Researcher: The target is a DUF3850 domain-containing protein from Streptococcus: MKKHDLKCHPQYFEAIKNGLKTFECRYNDRGFQVGDQLILREYDSQLGYSGRVLTKTVTYILSDFIGLTDNFVILSLDENSRK

The starting antibody Fv, numbered sequentially along each chain, is: VH: EVQLQESGPSLVKPSQTLSLTCSVTGDSITRRTWSWIRKFPGNKLEYMGYISHRGYTNYHPSLKSRISITRDTSKNQYYLQLNSVTTEDTATYYCASLLFGVWGAGTTVTVSS VL: DIVLTQSPATLSVTPGDSVSLSCRASQSVGTSLHWYQQKSHESPRLLIKYATYLDSGIPSRFSGSGSGTDFTLSINSVETEDFGMYFCQQSKDPPPTFGGGTKLEIK

Predicted structure:
């Protein structure tokens, strides 16, 4: 199990926190695997980090799918993440 | 709860360096990005710059030649230095975390002979 | 720098009125536009982030709308505690900039 520290724009951060967005679309430069943890840090490119964090577990990975740019994956996130 | 308090001189002479301290309580300054903002007479707000959670700085281009933002993580404080001040630097200075939405009460600095 | 122009400079209203405050950007900021309130002798308070999202603890009588260059802060049924200054701020392009403010005052 690996932990991945990722920047997350506030709009997406809020949607994930509220359960509306249950996935991440990322370039797979990290070698994401099912069971890995995503540490999503709320970040704005001009204002920096708010300090808010969400931790999510990857439950499924969609890769090599028509419509995805090469090396991009969709990571399903568990909905029972710690607050 | 996270609280910010500015401190420093209320009067600085022209050509001197303005030095302010922001004391942060309720959380570590290593958790988020911290900024300095000032409000001129007439209610104009100006972003001055920030220091990131890892200590990297970003400055407003018009101030870049004379501004410095630093921190001391052991004291949980970050600092503003503004060199070569003029009367146009008279303002209320705020420390803040803009994305988090927390600001200090502000400290008024007058630049006068 | 992106210039934010707020209008009107001053709004005089009676408690219970509904008002709209305008913020216009000199170029598109997408939805990276935020609203702050500052009452006399107080710290600024974040009201709305990213054009439409109320910050935690902000009353529902506040709302925001707009994208691109034209943004509005609306207050439905102004309360006596709402009087003060309102500023918009963009975070699309460096440096972040603030509008000149709108003063909301009692008629």
């Amino acid at each position: 199990m690996k932990k991945h520290d990722l920047k997350c724009h506030p709009q997406y951060f809020e949607a994930i926190k509220n359960g509306l967005k249950t996935f991440e679309c990322r370039y797979n430069d990290r070698g994401f695997q099912v069971g890995d943890q995503l540490i999503l840090r709320e970040y704005d490119s001009q204002l920096g980090y708010s300090g808010r964090v969400l931790t999510k577990t990857v439950t499924y990975i969609l890769s090599d799918f028509i419509g995805l740019t090469d090396n991009f994956v969709i990571l399903s996130l568990d909905e029972n993440s710690r607050k | 709860e996270v609280q910010l308090q500015e401190s420093g001189p209320s009067l600085v002479k022209p050509s001197q360096t303005l030095s302010l301290t922001c004391s942060v309580t309720g959380d570590s300054i290593t958790r988020r990005t911290w900024s300095w903002i000032r409000k001129f007479p007439g209610n104009k707000l100006e972003y001055m710059g920030y220091i990131s959670h890892r200590g990297y700085t970003n400055y407003h281009p018009s101030l870049k030649s004379r501004i410095s933002i630093t921190r001391d993580t052991s004291k949980n404080q970050y600092y503003l230095q503004l060199n070569s001040v003029t009367t146009e630097d008279t303002a209320t200075y705020y420390c803040a975390s803009l994305l988090f939405g927390v600001w200090g009460a502000g400290t008024t600095v007058t630049v006068s002979s | 720098d992106i210039v934010l122009t707020q209008s009107p400079a001053t709004l005089s209203v009676t408690p219970g009125d509904s008002v709209s405050l305008s913020c216009r950007a000199s170029q598109s900021v997408g939805t990276s536009l935020h609203w702050y309130q500052q009452k006399s002798h107080e710290s600024p308070r974040l009201l709305i982030k990213y054009a439409t999202y109320l910050d935690s603890g902000i009353p529902s009588r506040f709302s925001g709308s707009g994208s691109g260059t034209d943004f509005t802060l609306s207050i439905n049924s102004v309360e006596t505690e709402d009087f003060g200054m309102y500023f918009c701020q963009q975070s699309k392009d460096p440096p972040p900039t603030f509008g000149g403010g709108t003063k909301l005052e009692i008629k």

Modeller: Every structure and outcome here is a computed prediction, not a laboratory measurement.

Researcher: Does combining heavy-chain Thr33Gln, Leu98Val and Leu99Trp sacrifice predicted binding strength?

Modeller: Yes, predicted strength drops. In the starting design, our reference, Thr33 hydrogen-bonds to target Tyr49's backbone, Leu98 rests against target Leu47, and Leu99 nestles among target Pro10, Glu42, Tyr43, Leu47 and Ser50. The variant cannot be placed reliably. Tryptophan may overfill that niche, but no mutation is tested alone.

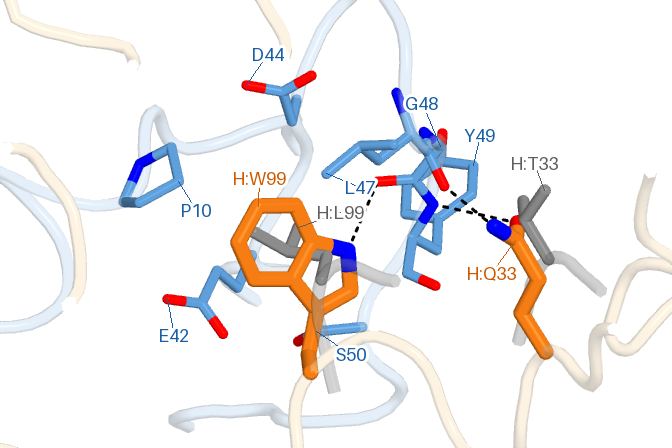
Heavy-chain Leu99Trp and Thr33Gln near target Pro10, Leu47 and Tyr49, with old side chains gray, new ones orange and target residues blue. These views use one predicted model apiece and draw its polar contacts as dashes; a bond that most other predictions lack is treated as absent in the text.

Researcher: Would you keep heavy-chain Phe100Glu with light-chain Pro94Gly?

Modeller: Drop it; predicted binding suffers. Phe100 lies against target Ser50, and Pro94 against target Gln46. The new arrangement is uncertain, but losing both rings could reduce packing and loosen the light-chain loop.

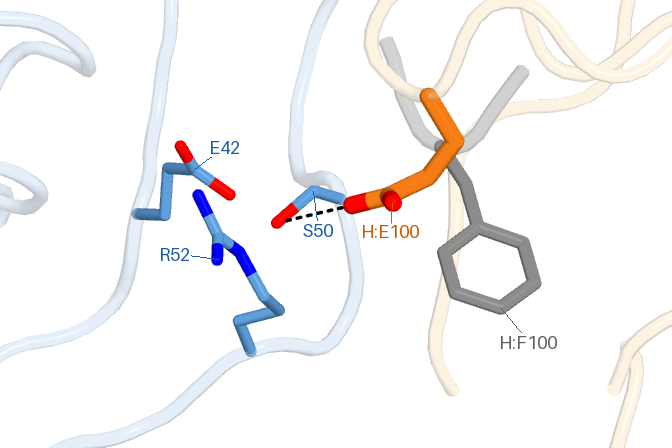
Heavy-chain Phe100Glu with target Glu42, Ser50 and Arg52.

Researcher: Describe the change in predicted affinity from heavy-chain Leu98Ala and Phe100Asn with light-chain Ser91Gly.

Modeller: Predicted affinity falls. Leu98 and Ser91 both touch target Leu47, so shrinking them may leave its hydrophobic side chain poorly covered. Phe100's ring also goes, and no dependable model separates these effects.

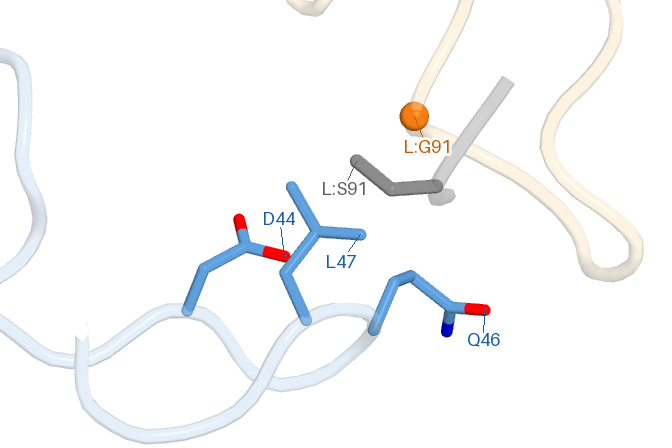
Light-chain Ser91Gly with target Asp44, Gln46 and Leu47.

Researcher: Does heavy-chain Thr33Asn alone cost predicted strength?

Modeller: Yes, modelled binding weakens. This CDR-H1 threonine sits against target Gly48 and bonds to target Tyr49's backbone. Asparagine's placement is unresolved, but its longer amide may fit poorly so close to the target's main chain.

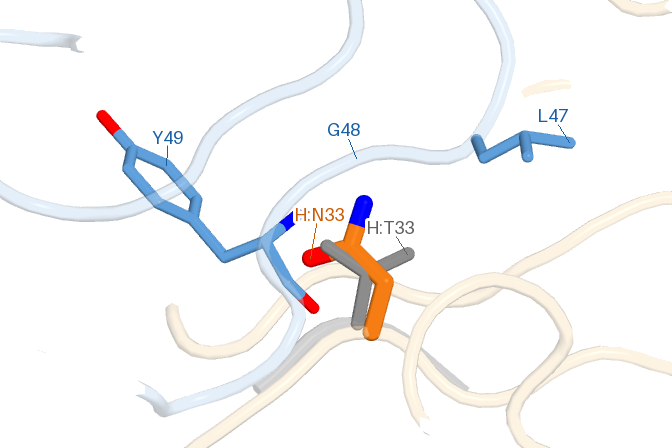
Heavy-chain Thr33Asn with target Leu47, Gly48 and Tyr49.

Researcher: Keep or drop heavy-chain His53Lys with light-chain Lys49Glu and Ser91Asn?

Modeller: Drop it; binding is predicted to suffer. Glutamate would remove the like-charge pairing of framework Lys49 with target Arg52. However, His53's packing on target Tyr49 and Ser91's on target Leu47 are put at risk too. With no trustworthy pose, the cause stays open.

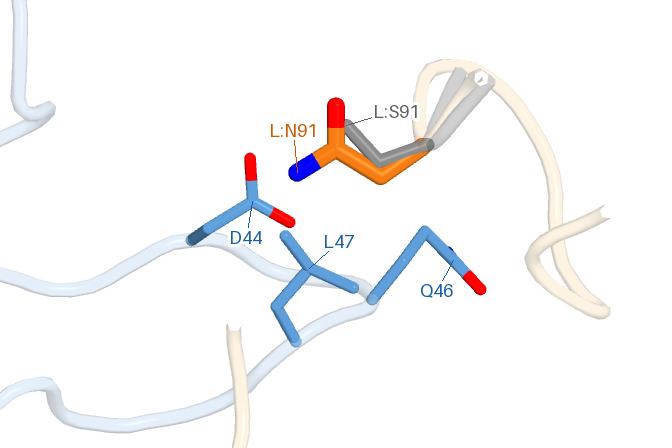
Light-chain Ser91Asn, overlaid on the reference pose, with target Asp44, Gln46 and Leu47.

Researcher: What happens to predicted affinity with light-chain Tyr53Met?

Modeller: Predicted affinity rises. This CDR-L2 tyrosine only grazes target Gln11, whereas methionine settles against both Gln11 and Glu14, perhaps because its flexible chain follows the target helix better. Heavy-chain Arg31 also gains packing on target Gly51, and heavy-chain Arg54 a salt bridge to target Asp5. This becomes the reference.

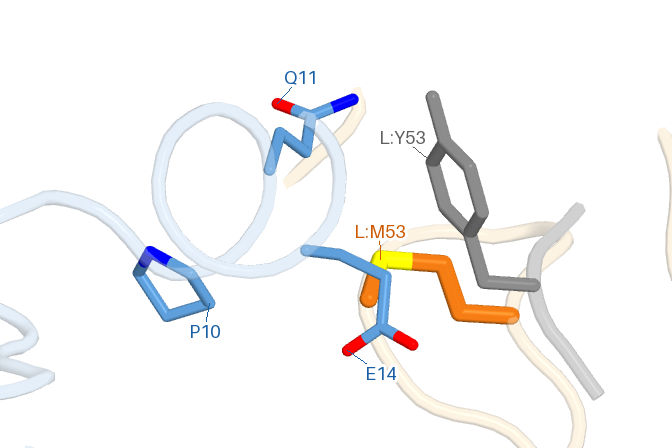
Light-chain Tyr53Met with target Pro10, Gln11 and Glu14.

Researcher: Does light-chain Tyr50Trp sacrifice predicted strength?

Modeller: Yes, some computed strength is lost. Tyr50, also in CDR-L2, lies against target His9, Pro10 and Gln11 and hydrogen-bonds to target Asp44. Tryptophan yields no clear pose; its double ring may be too bulky here.

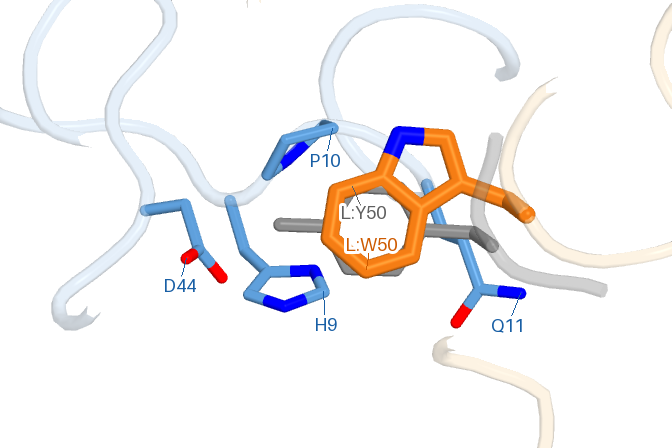
Light-chain Tyr50Trp with target His9, Pro10, Gln11 and Asp44.

Researcher: Would you keep heavy-chain Phe100Arg with light-chain Tyr50Phe?

Modeller: Drop it; predicted binding suffers badly. Phenylalanine lacks the hydroxyl that bonds to target Asp44, while arginine puts a charge where a ring meets target Ser50. The modelled complex is too uncertain to blame either.

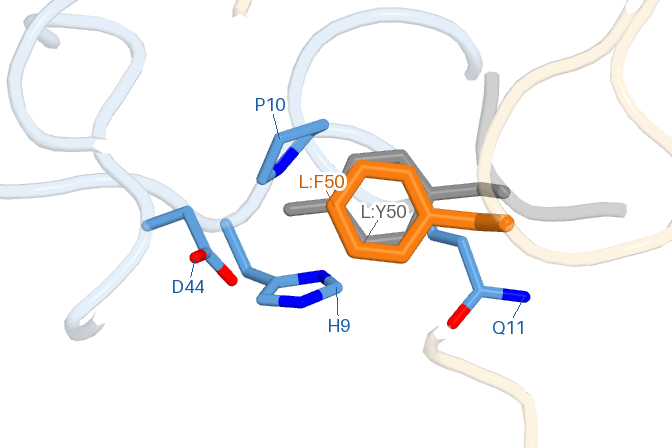
Light-chain Tyr50Phe with target His9, Pro10, Gln11 and Asp44.

Researcher: How does predicted affinity respond to heavy-chain Arg31Ser and Arg32Ala with light-chain Tyr50Phe?

Modeller: It falls sharply in the prediction. Both arginines touch target Gly51, and Arg32 also bonds to target Ser50's backbone. Giving up that bond together with Tyr50's may be too much, though no reliable structure confirms this.

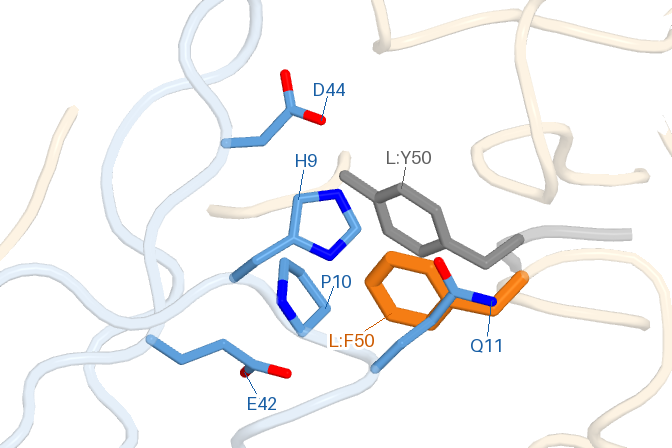
Light-chain Tyr50Phe, overlaid on the reference pose, with target His9, Pro10 and Asp44.

Researcher: Is predicted strength sacrificed by heavy-chain Leu98Arg with light-chain Lys49Trp and Tyr50Ser?

Modeller: Yes, the predicted loss is large. The variant's position is unclear, but it puts a charge beside hydrophobic target Leu47, adds bulk near target Arg52 and removes the ring covering target Pro10. Any of these could contribute.

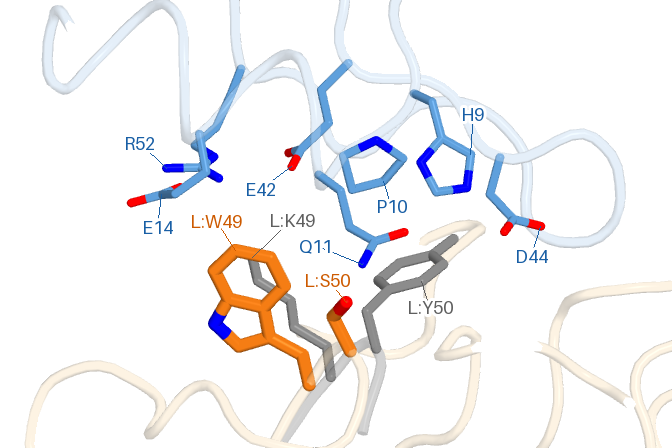
Light-chain Tyr50Ser and Lys49Trp, overlaid on the reference pose, with target Pro10, Glu14, Asp44 and Arg52.

Researcher: Keep or drop heavy-chain Arg31Ser, Arg32Ala and Phe100Arg together?

Modeller: Keep it as the reference; predicted binding improves. Ser31 only brushes target Tyr49 and Gly51, and Ala32 still touches target Ser50 without the hydrogen bond. Arg100 reaches target Arg52 as well as Ser50; arginines can stack despite their like charges. Light-chain Lys49 gains a salt bridge to target Glu14.

Against that, heavy-chain Arg54's salt bridge, heavy-chain Thr33's packing on target Tyr49 and a bond from light-chain Ser91 to target Asp44 disappear, so the contacts only partly explain the gain. All three mutations earlier fared poorly alongside light-chain Tyr50Phe, which shows that context matters.

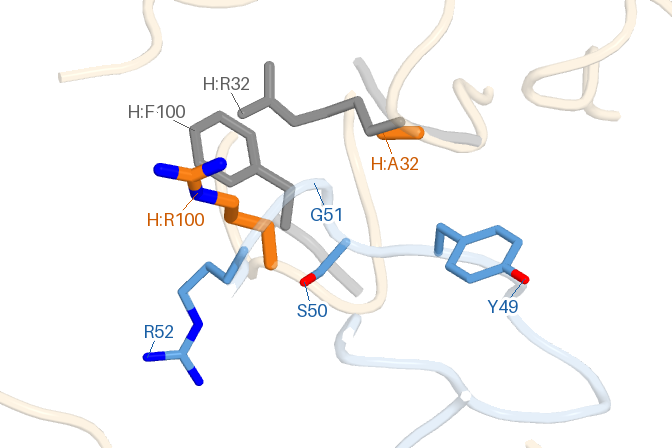
Heavy-chain Arg32Ala and Phe100Arg with target Tyr49, Ser50, Gly51 and Arg52.

Researcher: Describe the predicted effect of heavy-chain Ser31Asn with light-chain Tyr50Phe and Pro94Arg.

Modeller: Predicted affinity rises, giving a new reference. Phe50 loses the hydrogen bond and the contact with target His9, but packs against target Pro10 and Asp44, so the hydroxyl is dispensable in this setting. Asn31 adds a faint touch on target Ser50, and Arg94 one on target Ser45, while heavy-chain Thr33 leaves target Gly48. These contacts don't clearly explain the improvement.

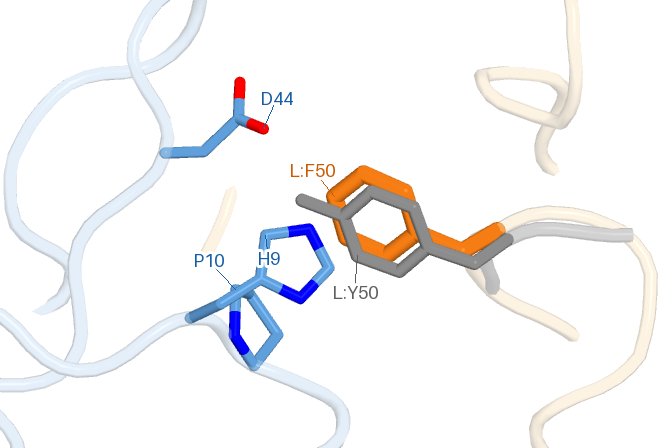
Light-chain Tyr50Phe with target His9, Pro10 and Asp44.

Researcher: Does heavy-chain Asp27Tyr sacrifice predicted strength?

Modeller: Yes, predicted strength declines. Asp27 in CDR-H1 hardly reaches target Gly51, whereas tyrosine packs against it and bonds to its backbone. Heavy-chain Thr33 and Arg100 gain backbone bonds too, although heavy-chain Ala32 loses target Ser50. The contacts don't account for the decline; adding them is no guarantee of improvement.

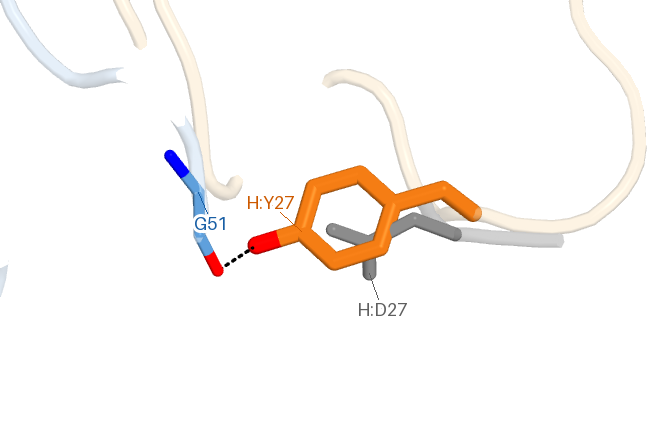
Heavy-chain Asp27Tyr with target Gly51.

Researcher: Would you keep heavy-chain Arg100Tyr with light-chain Met53Phe?

Modeller: Drop it; modelled binding suffers. Tyr100 retains target Ser50 and also touches target Arg52. Phe53 keeps target Gln11 but loses Glu14, resembling the original tyrosine. That fits a preference for a flexible chain there, though both mutations may matter.

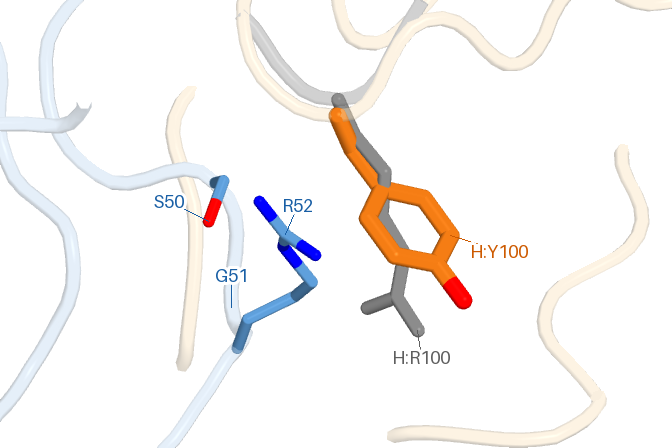
Heavy-chain Arg100Tyr with target Ser50, Gly51 and Arg52.

Researcher: What do heavy-chain Ser97Gly and light-chain Pro96Leu do to predicted affinity?

Modeller: Predicted affinity rises, and the variant becomes the reference. Gly97 gives up a marginal contact with target Ser50. Leu96 just reaches target Leu47, which Pro96 doesn't steadily touch in the preceding reference, and light-chain Arg94 gains a hydrogen bond to target Gln46. The two CDR3 loops may be settling more comfortably.

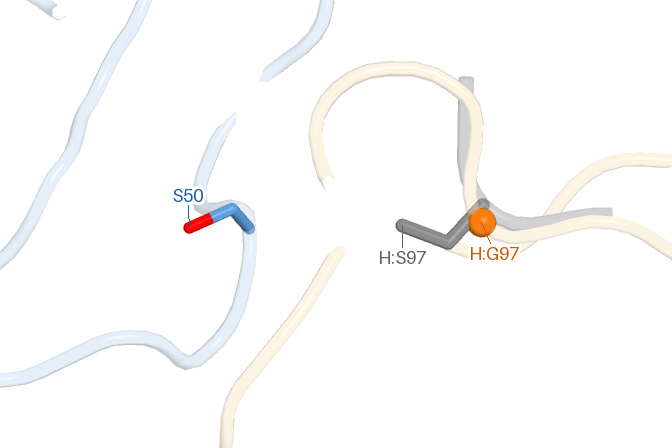
Heavy-chain Ser97Gly with target Ser50.

Researcher: Do heavy-chain Asn31Ser and Ser52Asn with light-chain Asp93Glu cost predicted strength?

Modeller: No, predicted strength is about the same, and the reference stays. Before and after, position 31 skims target Tyr49 and Gly51, position 52 has no persistent contact, and position 93 skims target Gln46. These peripheral sites seem to tolerate conservative swaps.

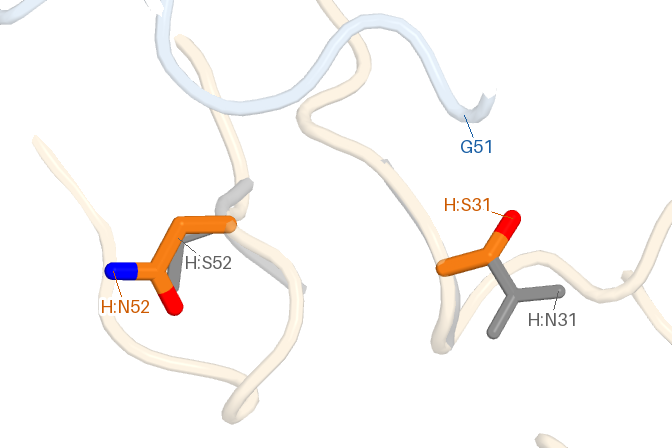
Heavy-chain Asn31Ser and Ser52Asn with target Gly51.

Researcher: Which design is best overall?

Modeller: The one carrying heavy-chain Arg31Asn, Arg32Ala, Ser97Gly and Phe100Arg with light-chain Tyr50Phe, Tyr53Met, Pro94Arg and Pro96Leu. It is predicted to bind far better than the start, with a confidently modelled interface.

Its sequence is: VH: EVQLQESGPSLVKPSQTLSLTCSVTGDSITNATWSWIRKFPGNKLEYMGYISHRGYTNYHPSLKSRISITRDTSKNQYYLQLNSVTTEDTATYYCAGLLRGVWGAGTTVTVSS VL: DIVLTQSPATLSVTPGDSVSLSCRASQSVGTSLHWYQQKSHESPRLLIKFATMLDSGIPSRFSGSGSGTDFTLSINSVETEDFGMYFCQQSKDRPLTFGGGTKLEIK

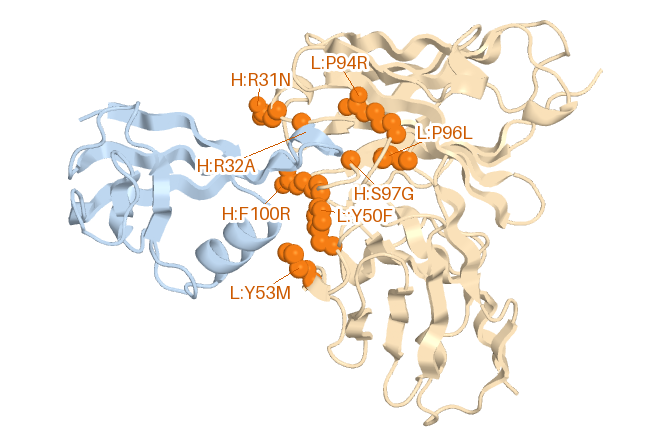
The whole final complex, with the target pale blue, the binder pale orange and side chains that differ from the start as orange spheres.

Researcher: What does this target want from a binder?

Modeller: The predictions favor a snug fit around target Leu47 and Pro10, supplied by heavy-chain Leu98 and Leu99, small light-chain Ser91 and a single aromatic ring at light-chain 50. Target Tyr49 is held by heavy-chain Thr33's backbone and His53's ring, and target Ser50 by heavy-chain Ala32 and Arg100. The target helix suits flexible light-chain Met53, with light-chain Lys49 pairing with Glu14, while light-chain Arg94 offers target Gln46 a hydrogen bond.

The clearest things to avoid, each tested alone, are asparagine at heavy-chain 33, tyrosine at heavy-chain 27, and tryptophan or the original tyrosine at light-chain 50 and 53, respectively. Replacing the central leucines also looks unfavorable, though that evidence comes only from combinations.